The starting design is an 89-residue minibinder that lays two helices and its N-terminal loop against a loop-rich surface of peptidoglycan-recognition protein SB2 from Drosophila simulans.

Target sequence: QIVPRSSWCPVPISPRIPRLMVPVRLIIIHHTVTAPCFNPHQCQLVLRQIRADHMRRKFRDIGYNFLIGGDGRIYEGLGFGIRGEHAPRYNSQSIGIAFIGNFQTGLPPSQMLQAARTLIQIAVQRRQVSPNYSLVGHCQTKATACPGRHLLNELKKWPRWQPKP

Starting binder: QDFFAAFKSADEVEAYLRILRRYAEAYLRKLKSPKQRREYLEYFLNSLRALLERLRRRGGSALNRELARFFERLMRAVERAIERERAAE

Predicted complex (target, then binder):
């Protein structure tokens, strides 16, 4: 159900990347501001490109824990239990979920939104995220347009959305 | 994040867009609902707009008159498809 990291990245997660103390209290939603993708081949290429860009910016790996592809699939970035690099001051307390695309001017398709909801259910069921978690968009942690206005407005309708992280 | 920094010419961008369109069309054919198809057409259209805006801001040889016309024709075709799906909802 979750497309494993090994399908798109032959490099295993370094043991030097900090681990999370699970369950974490916070889910932070991002958009990638990249091209869309419509199948596993294309989405895996986008993930490799994001990782390459993040490492050029001196991140240890792809910064997100999970990504949502335009094909409605959940892609493993760092995965559960690994500290991401996606929201300064909040990385140790959160998982980062990034929708592939730019949602400033439009909402993600319903299939992408449902994939994210399914991932959150999995995260709570596996005790990776607290059942009392707070859900926020990236812009609620710092000055940024991410995750885009339309996606942010949708998140405000979700059960655990909070005005403050 | 400059996802498109690797493109060196308008020809490379056009080749990429033709491949992207092919994948989008293949995905759309799998969708059974006008609402689902409209949503994915909008996702595609918004991405094309974002790409074109990025290329305009960047300048240089990555955007020429021929590529701009290709973008315009493609976006217009997608807009018409959105309207057809919306009418079928």
């Amino acid at each position: 159900q979750i497309v494993p990291r090994s399908s798109w990245c032959p490099v295993p997660i370094s043991p030097r990347i900090p681990r999370l103390m699970v369950p974490v209290r916070l889910i932070i939603i991002h958009h990638t501001v990249t091209a869309p993708c419509f199948n596993p081949h294309q989405c895996q290429l986008v993930l490799r490109q994001i990782r390459a860009d993040h490492m050029r910016r001196k991140f240890r790996d792809i910064g997100y824990n999970f990504l949502i592809g335009g094909d409605g699939r959940i892609y493993e970035g760092l995965g559960f239990g690994i500290r991401g690099e996606h929201a300064p001051r909040y990385n140790s307390q959160s998982i980062g979920i990034a929708f592939i695309g730019n949602f400033q001017t439009g909402l993600p398709p319903s299939q992408m939104l449902q994939a994210a909801r399914t991932l959150i259910q999995i995260a709570v069921q596996r005790r990776q995220v607290s059942p009392n978690y707070s859900l926020v968009g990236h812009c609620q942690t710092k000055a940024t347009a991410c995750p885009g206005r339309h996606l942010l407005n949708e998140l405000k309708k979700w059960p655990r959305w909070q005005p403050k992280p | 994040q400059d996802f498109f920094a690797a493109f060196k010419s308008a020809d490379e961008v056009e080749a990429y867009l033709r491949i992207l369109r092919r994948y989008a069309e293949a995905y759309l054919r799998k969708l059974k609902s006008p609402k689902q198809r409209r949503e994915y057409l909008e996702y595609f259209l918004n991405s094309l707009r974002a790409l074109l805006e990025r290329l305009r801001r960047r300048g240089g040889s990555a955007l020429n008159r021929e590529l701009a016309r290709f973008f315009e024709r493609l976006m217009r075709a997608v807009e018409r498809a959105i309207e057809r799906e919306r009418a079928a909802e």

The binder's helices surround target Pro36 and Phe38, with helix 2 extending to target Pro109, Ser110 and Gln111. Its N-terminal loop lies near target Thr34 and Gln49. Every structure and binding outcome here is predicted, not measured. Each variant is compared with the parent sequence, the best design up to that point, and all mutations are in the binder.

Problem: What does L20F, in helix 1, do?

Solution: By the model, the variant is far less likely to bind, and it is discarded. Leu20 rests against target Pro36 and Phe38. Phenylalanine keeps Pro36 and reaches Ala35, Cys37, Gln42 and Val46, but loses Phe38, as does binder Tyr27. The larger ring probably disturbs how the helix sits.

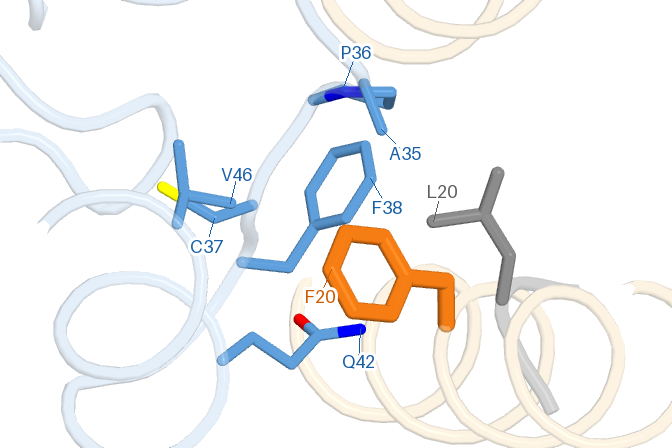
L20F, with the old side chain gray, the new one orange, and target residues including Pro36, Phe38 and Gln42 blue. Here and below, any dashes link polar atoms that lie close in one sampled model; the text follows the consensus of the predictions, so the two can differ.

Problem: How does Y43H, in helix 2, fare?

Solution: Predicted binding becomes much less likely, so the parent sequence stays. Tyr43 nestles among target Pro36, Phe38, Gly70, Phe103, Pro109 and Met112 and hydrogen-bonds to the Ile100 backbone. The histidine variant cannot be placed reliably. Its smaller, more polar ring presumably neither fills this hydrophobic pocket nor reaches that backbone.

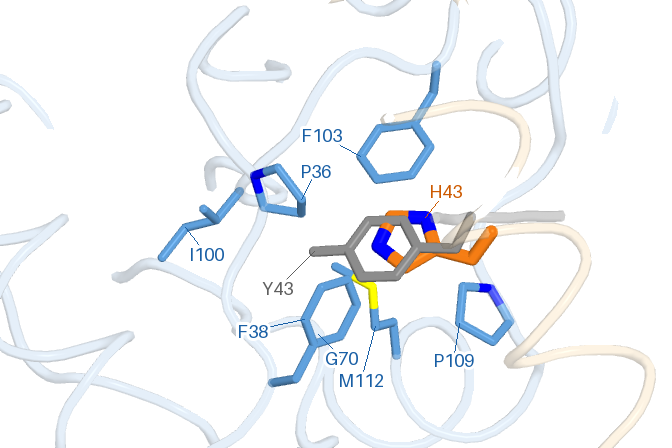
Y43H with target Phe38, Ile100, Phe103 and Met112.

Problem: What follows from Q1F/A6L in the N-terminal loop?

Solution: The modelled chance of binding hardly moves, and the pair is not kept. Position 1 trades a hydrogen bond to target His54 for packing against Thr34, Gln49 and Asp53. Leu6 grazes target Gln49, where alanine had no steady partner, while binder Phe3 loses target Thr34. Gains and losses may cancel.

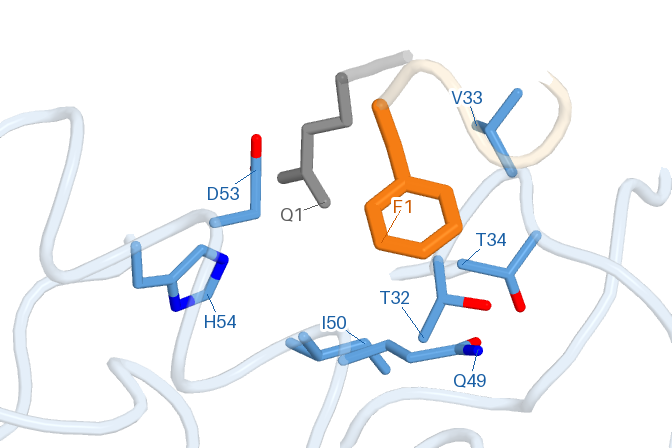
Q1F with target Thr34, Gln49, Asp53 and His54.

Problem: And Q1F alone?

Solution: The model finds this variant slightly more likely to bind, and it becomes the parent sequence. The bond to target His54 again disappears, and the ring covers Thr34, Gln49, Ile50 and Asp53. Burying that surface may be worth a little more than a hydrogen bond at the chain's end.

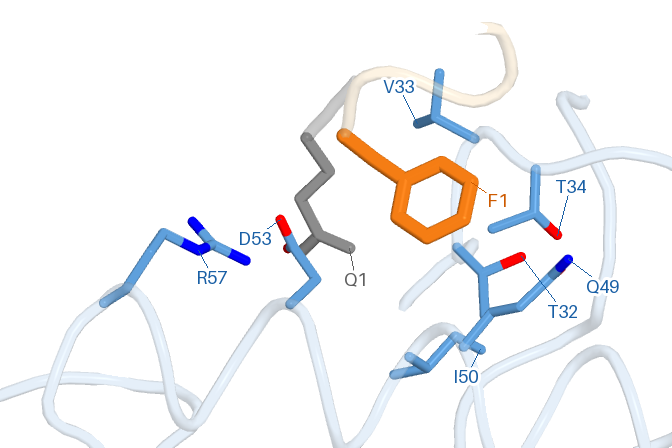
Q1F beside target Thr34, Gln49, Ile50 and Asp53.

Problem: What is the effect of F3Y, in the same loop?

Solution: Binding is predicted to be about as likely as before, so Phe3 remains. Phenylalanine touches target Ala35, and tyrosine adds Thr34 and a hydrogen bond to Gln49. However, binder Phe1 loses target Gln49 and Ile50, suggesting that the rings compete for one patch.

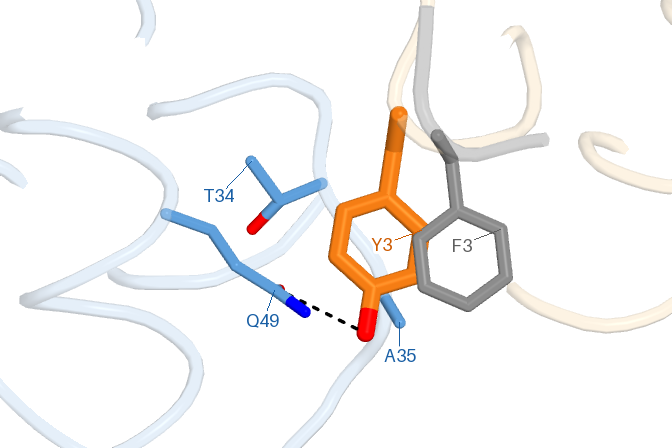
F3Y with target Thr34, Ala35 and Gln49.

Problem: What happens with F1Y/Y43F, which adds one hydroxyl and removes another?

Solution: The computed likelihood of binding falls steeply, and both mutations are dropped. No dependable bound arrangement emerges, so the new contacts are unknown. Phe43 cannot make tyrosine's hydrogen bond to the target Ile100 backbone, a plausible cause given Y43H, but a contribution from F1Y cannot be excluded.

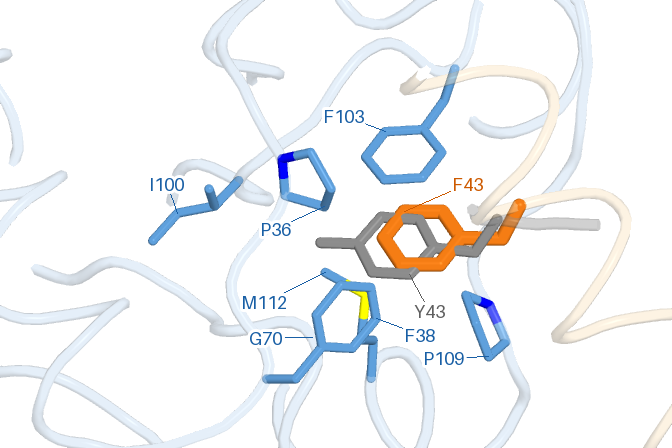
Y43F with target Pro36, Phe38, Ile100 and Phe103.

Problem: How does F44T/N46Q, in helix 2, compare?

Solution: The model rates it level with the parent sequence, which stands. Phe44 leans on target Phe38, whereas threonine only brushes Phe38 and Pro36. Asn46 skims target Thr105 and Gly106, while the longer glutamine hydrogen-bonds to the Gly106 backbone. That bond may offset the lost packing, or neither may matter much.

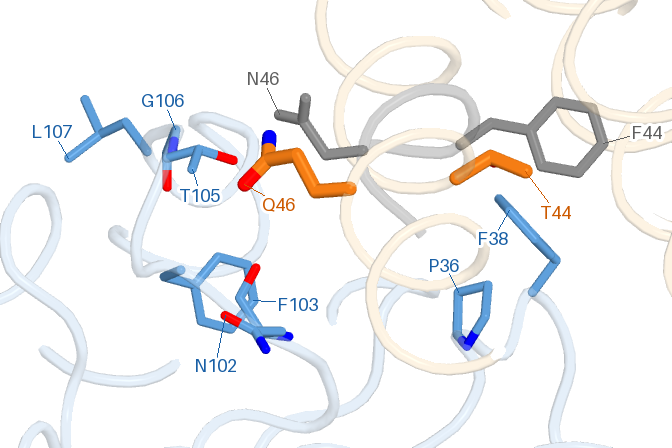
F44T/N46Q with target Pro36, Phe38, Thr105 and Gly106.

Problem: What comes of F1H/Y23N, in the loop and helix 1?

Solution: Predicted binding is essentially unchanged, and neither mutation is carried forward. Of the target residues under Phe1, histidine retains only Thr34. Asn23 keeps target Gln42 but gives up Asn39. The lost contacts seem to contribute little, consistent with the small effect of Q1F.

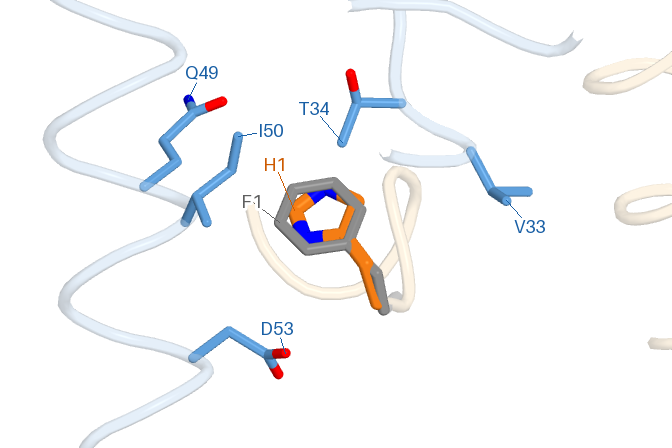
F1H with target Thr34, Gln49, Ile50 and Asp53.

Problem: What does I19Q/R54Q, a glutamine in each helix, do?

Solution: By the model, this variant is more likely to bind, and it becomes the parent sequence. Position 19 has no steady target contact before or after, and position 54 loses a glancing one with target Val33. Elsewhere, binder Arg49 gains a hydrogen bond to target Thr105. These contacts do not clearly explain the gain, and neither mutation can be credited alone.

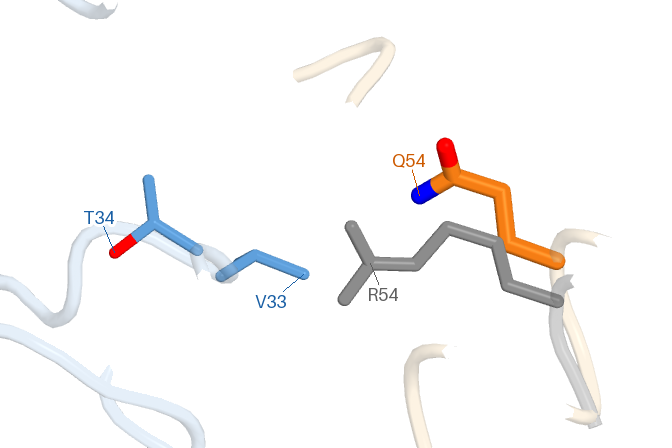
R54Q near target Val33 and Thr34.

Problem: How does helix 1 take Y23G?

Solution: The variant is about equally likely to bind in the model and is set aside. Tyr23 lies against target Asn39, His41 and Gln42, while glycine makes only faint contact. The backbone of binder Gln19 gains a hydrogen bond to target Gln42, and binder Arg49 loses its bond to Thr105. The ring appears dispensable.

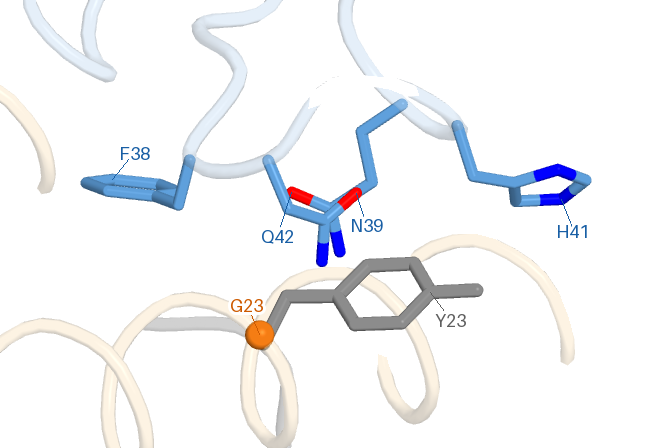
Y23G with target Phe38, Asn39, His41 and Gln42.

Problem: What about Y27F/Y40F, one mutation in each helix?

Solution: The model makes binding far less likely, so both tyrosines stay. Tyr27 hydrogen-bonds to target Gln111, and Tyr40 to the target Gly70 backbone. Both bonds vanish. Position 27 also leaves target Phe38, while position 40 keeps Phe38 but loses Gly70, Pro109 and Gln111. The hydroxyls probably hold the rings in place, though their separate shares are unknown.

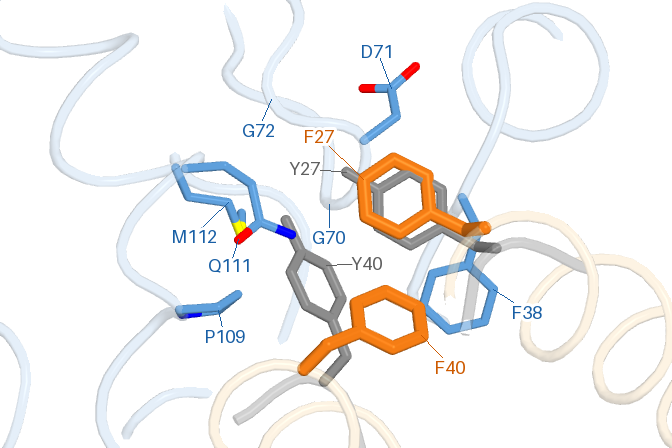
Y27F/Y40F with target Phe38, Gly70, Asp71 and Gln111.

Problem: What results from Q36N, in helix 2?

Solution: The predicted chance of binding holds steady, and Gln36 is retained. Either amide only just reaches target Gln111, so shortening the side chain probably changes little at this edge.

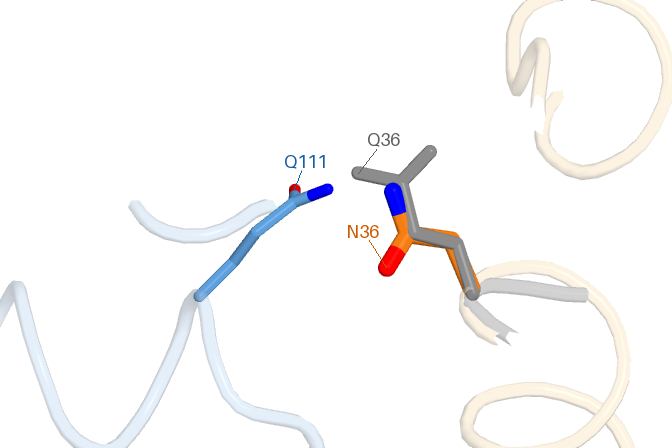
Q36N beside target Gln111.

Problem: How does Y23G/S47N, spanning both helices, perform?

Solution: It is slightly more likely to bind, by the model, and becomes the parent sequence. Ser47 touches target Pro36. Asparagine keeps that contact, adds Gly101 and hydrogen-bonds to the Asn102 backbone. Gly23 behaves as before, and binder Asn46 and Arg49 lose their bonds to target Thr105. Since Y23G alone is neutral, the longer reach of Asn47 probably supplies the gain, at least alongside Gly23.

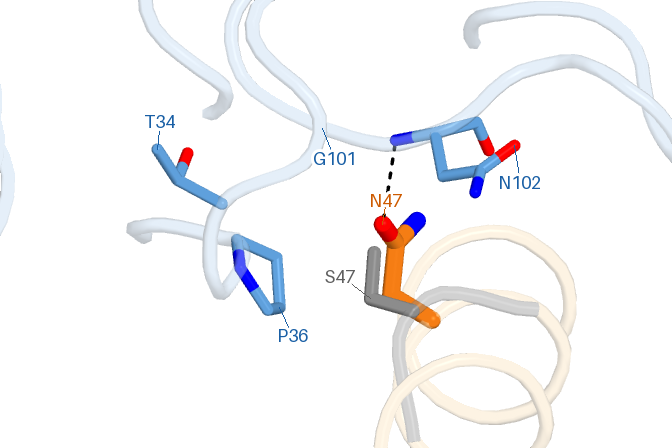
S47N with target Pro36, Gly101 and Asn102.

Problem: What is the outcome of F1L/Q19I, in the loop and helix 1?

Solution: Modelled binding is neither more nor less likely, and the parent sequence stands. Leu1 holds target Thr34 and Asp53 but loses Val33, Gln49 and Ile50. Position 19 keeps its hydrogen bond to target Gln42, which uses the binder's backbone and so does not need a polar side chain.

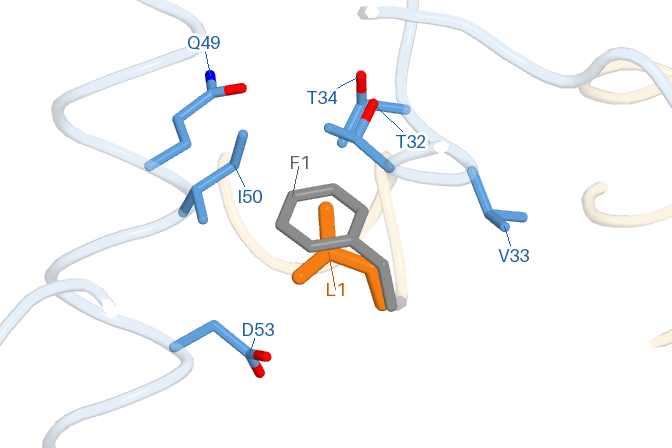
F1L with target Val33, Thr34, Gln49 and Asp53.

The best design overall carries Q1F/I19Q/Y23G/S47N/R54Q. It has a confidently predicted interface and, by the model, is far more likely to bind than the start.

Final binder: FDFFAAFKSADEVEAYLRQLRRGAEAYLRKLKSPKQRREYLEYFLNNLRALLEQLRRRGGSALNRELARFFERLMRAVERAIERERAAE

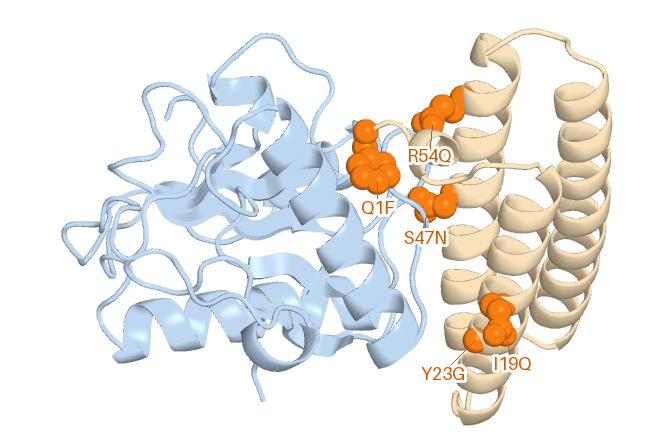
The final complex, with the target pale blue, the binder pale orange and side chains that differ from the start as orange spheres.

The predictions favor a binder built around tyrosines that both pack and hydrogen-bond. Tyr43 fills the pocket lined by target Phe38, Phe103 and Met112 and bonds to the Cys37 and Ile100 backbones. Tyr40 bonds to the target Gly70 backbone, and Tyr27 rests on neighboring Asp71. Leucine suits binder position 20, against target Pro36 and Phe38.

Smaller predicted gains come with asparagine at binder position 47, reaching the target Asn102 backbone, and phenylalanine at position 1, although variants with histidine or leucine there do about as well. Glutamines at 19 and 54 are favored when introduced together, for unclear reasons, and positions 23 and 36 are tolerant. The changes to avoid, by the model, are a bulky ring at 20, replacing Tyr43, and removing the hydroxyls of Tyr27 and Tyr40 together.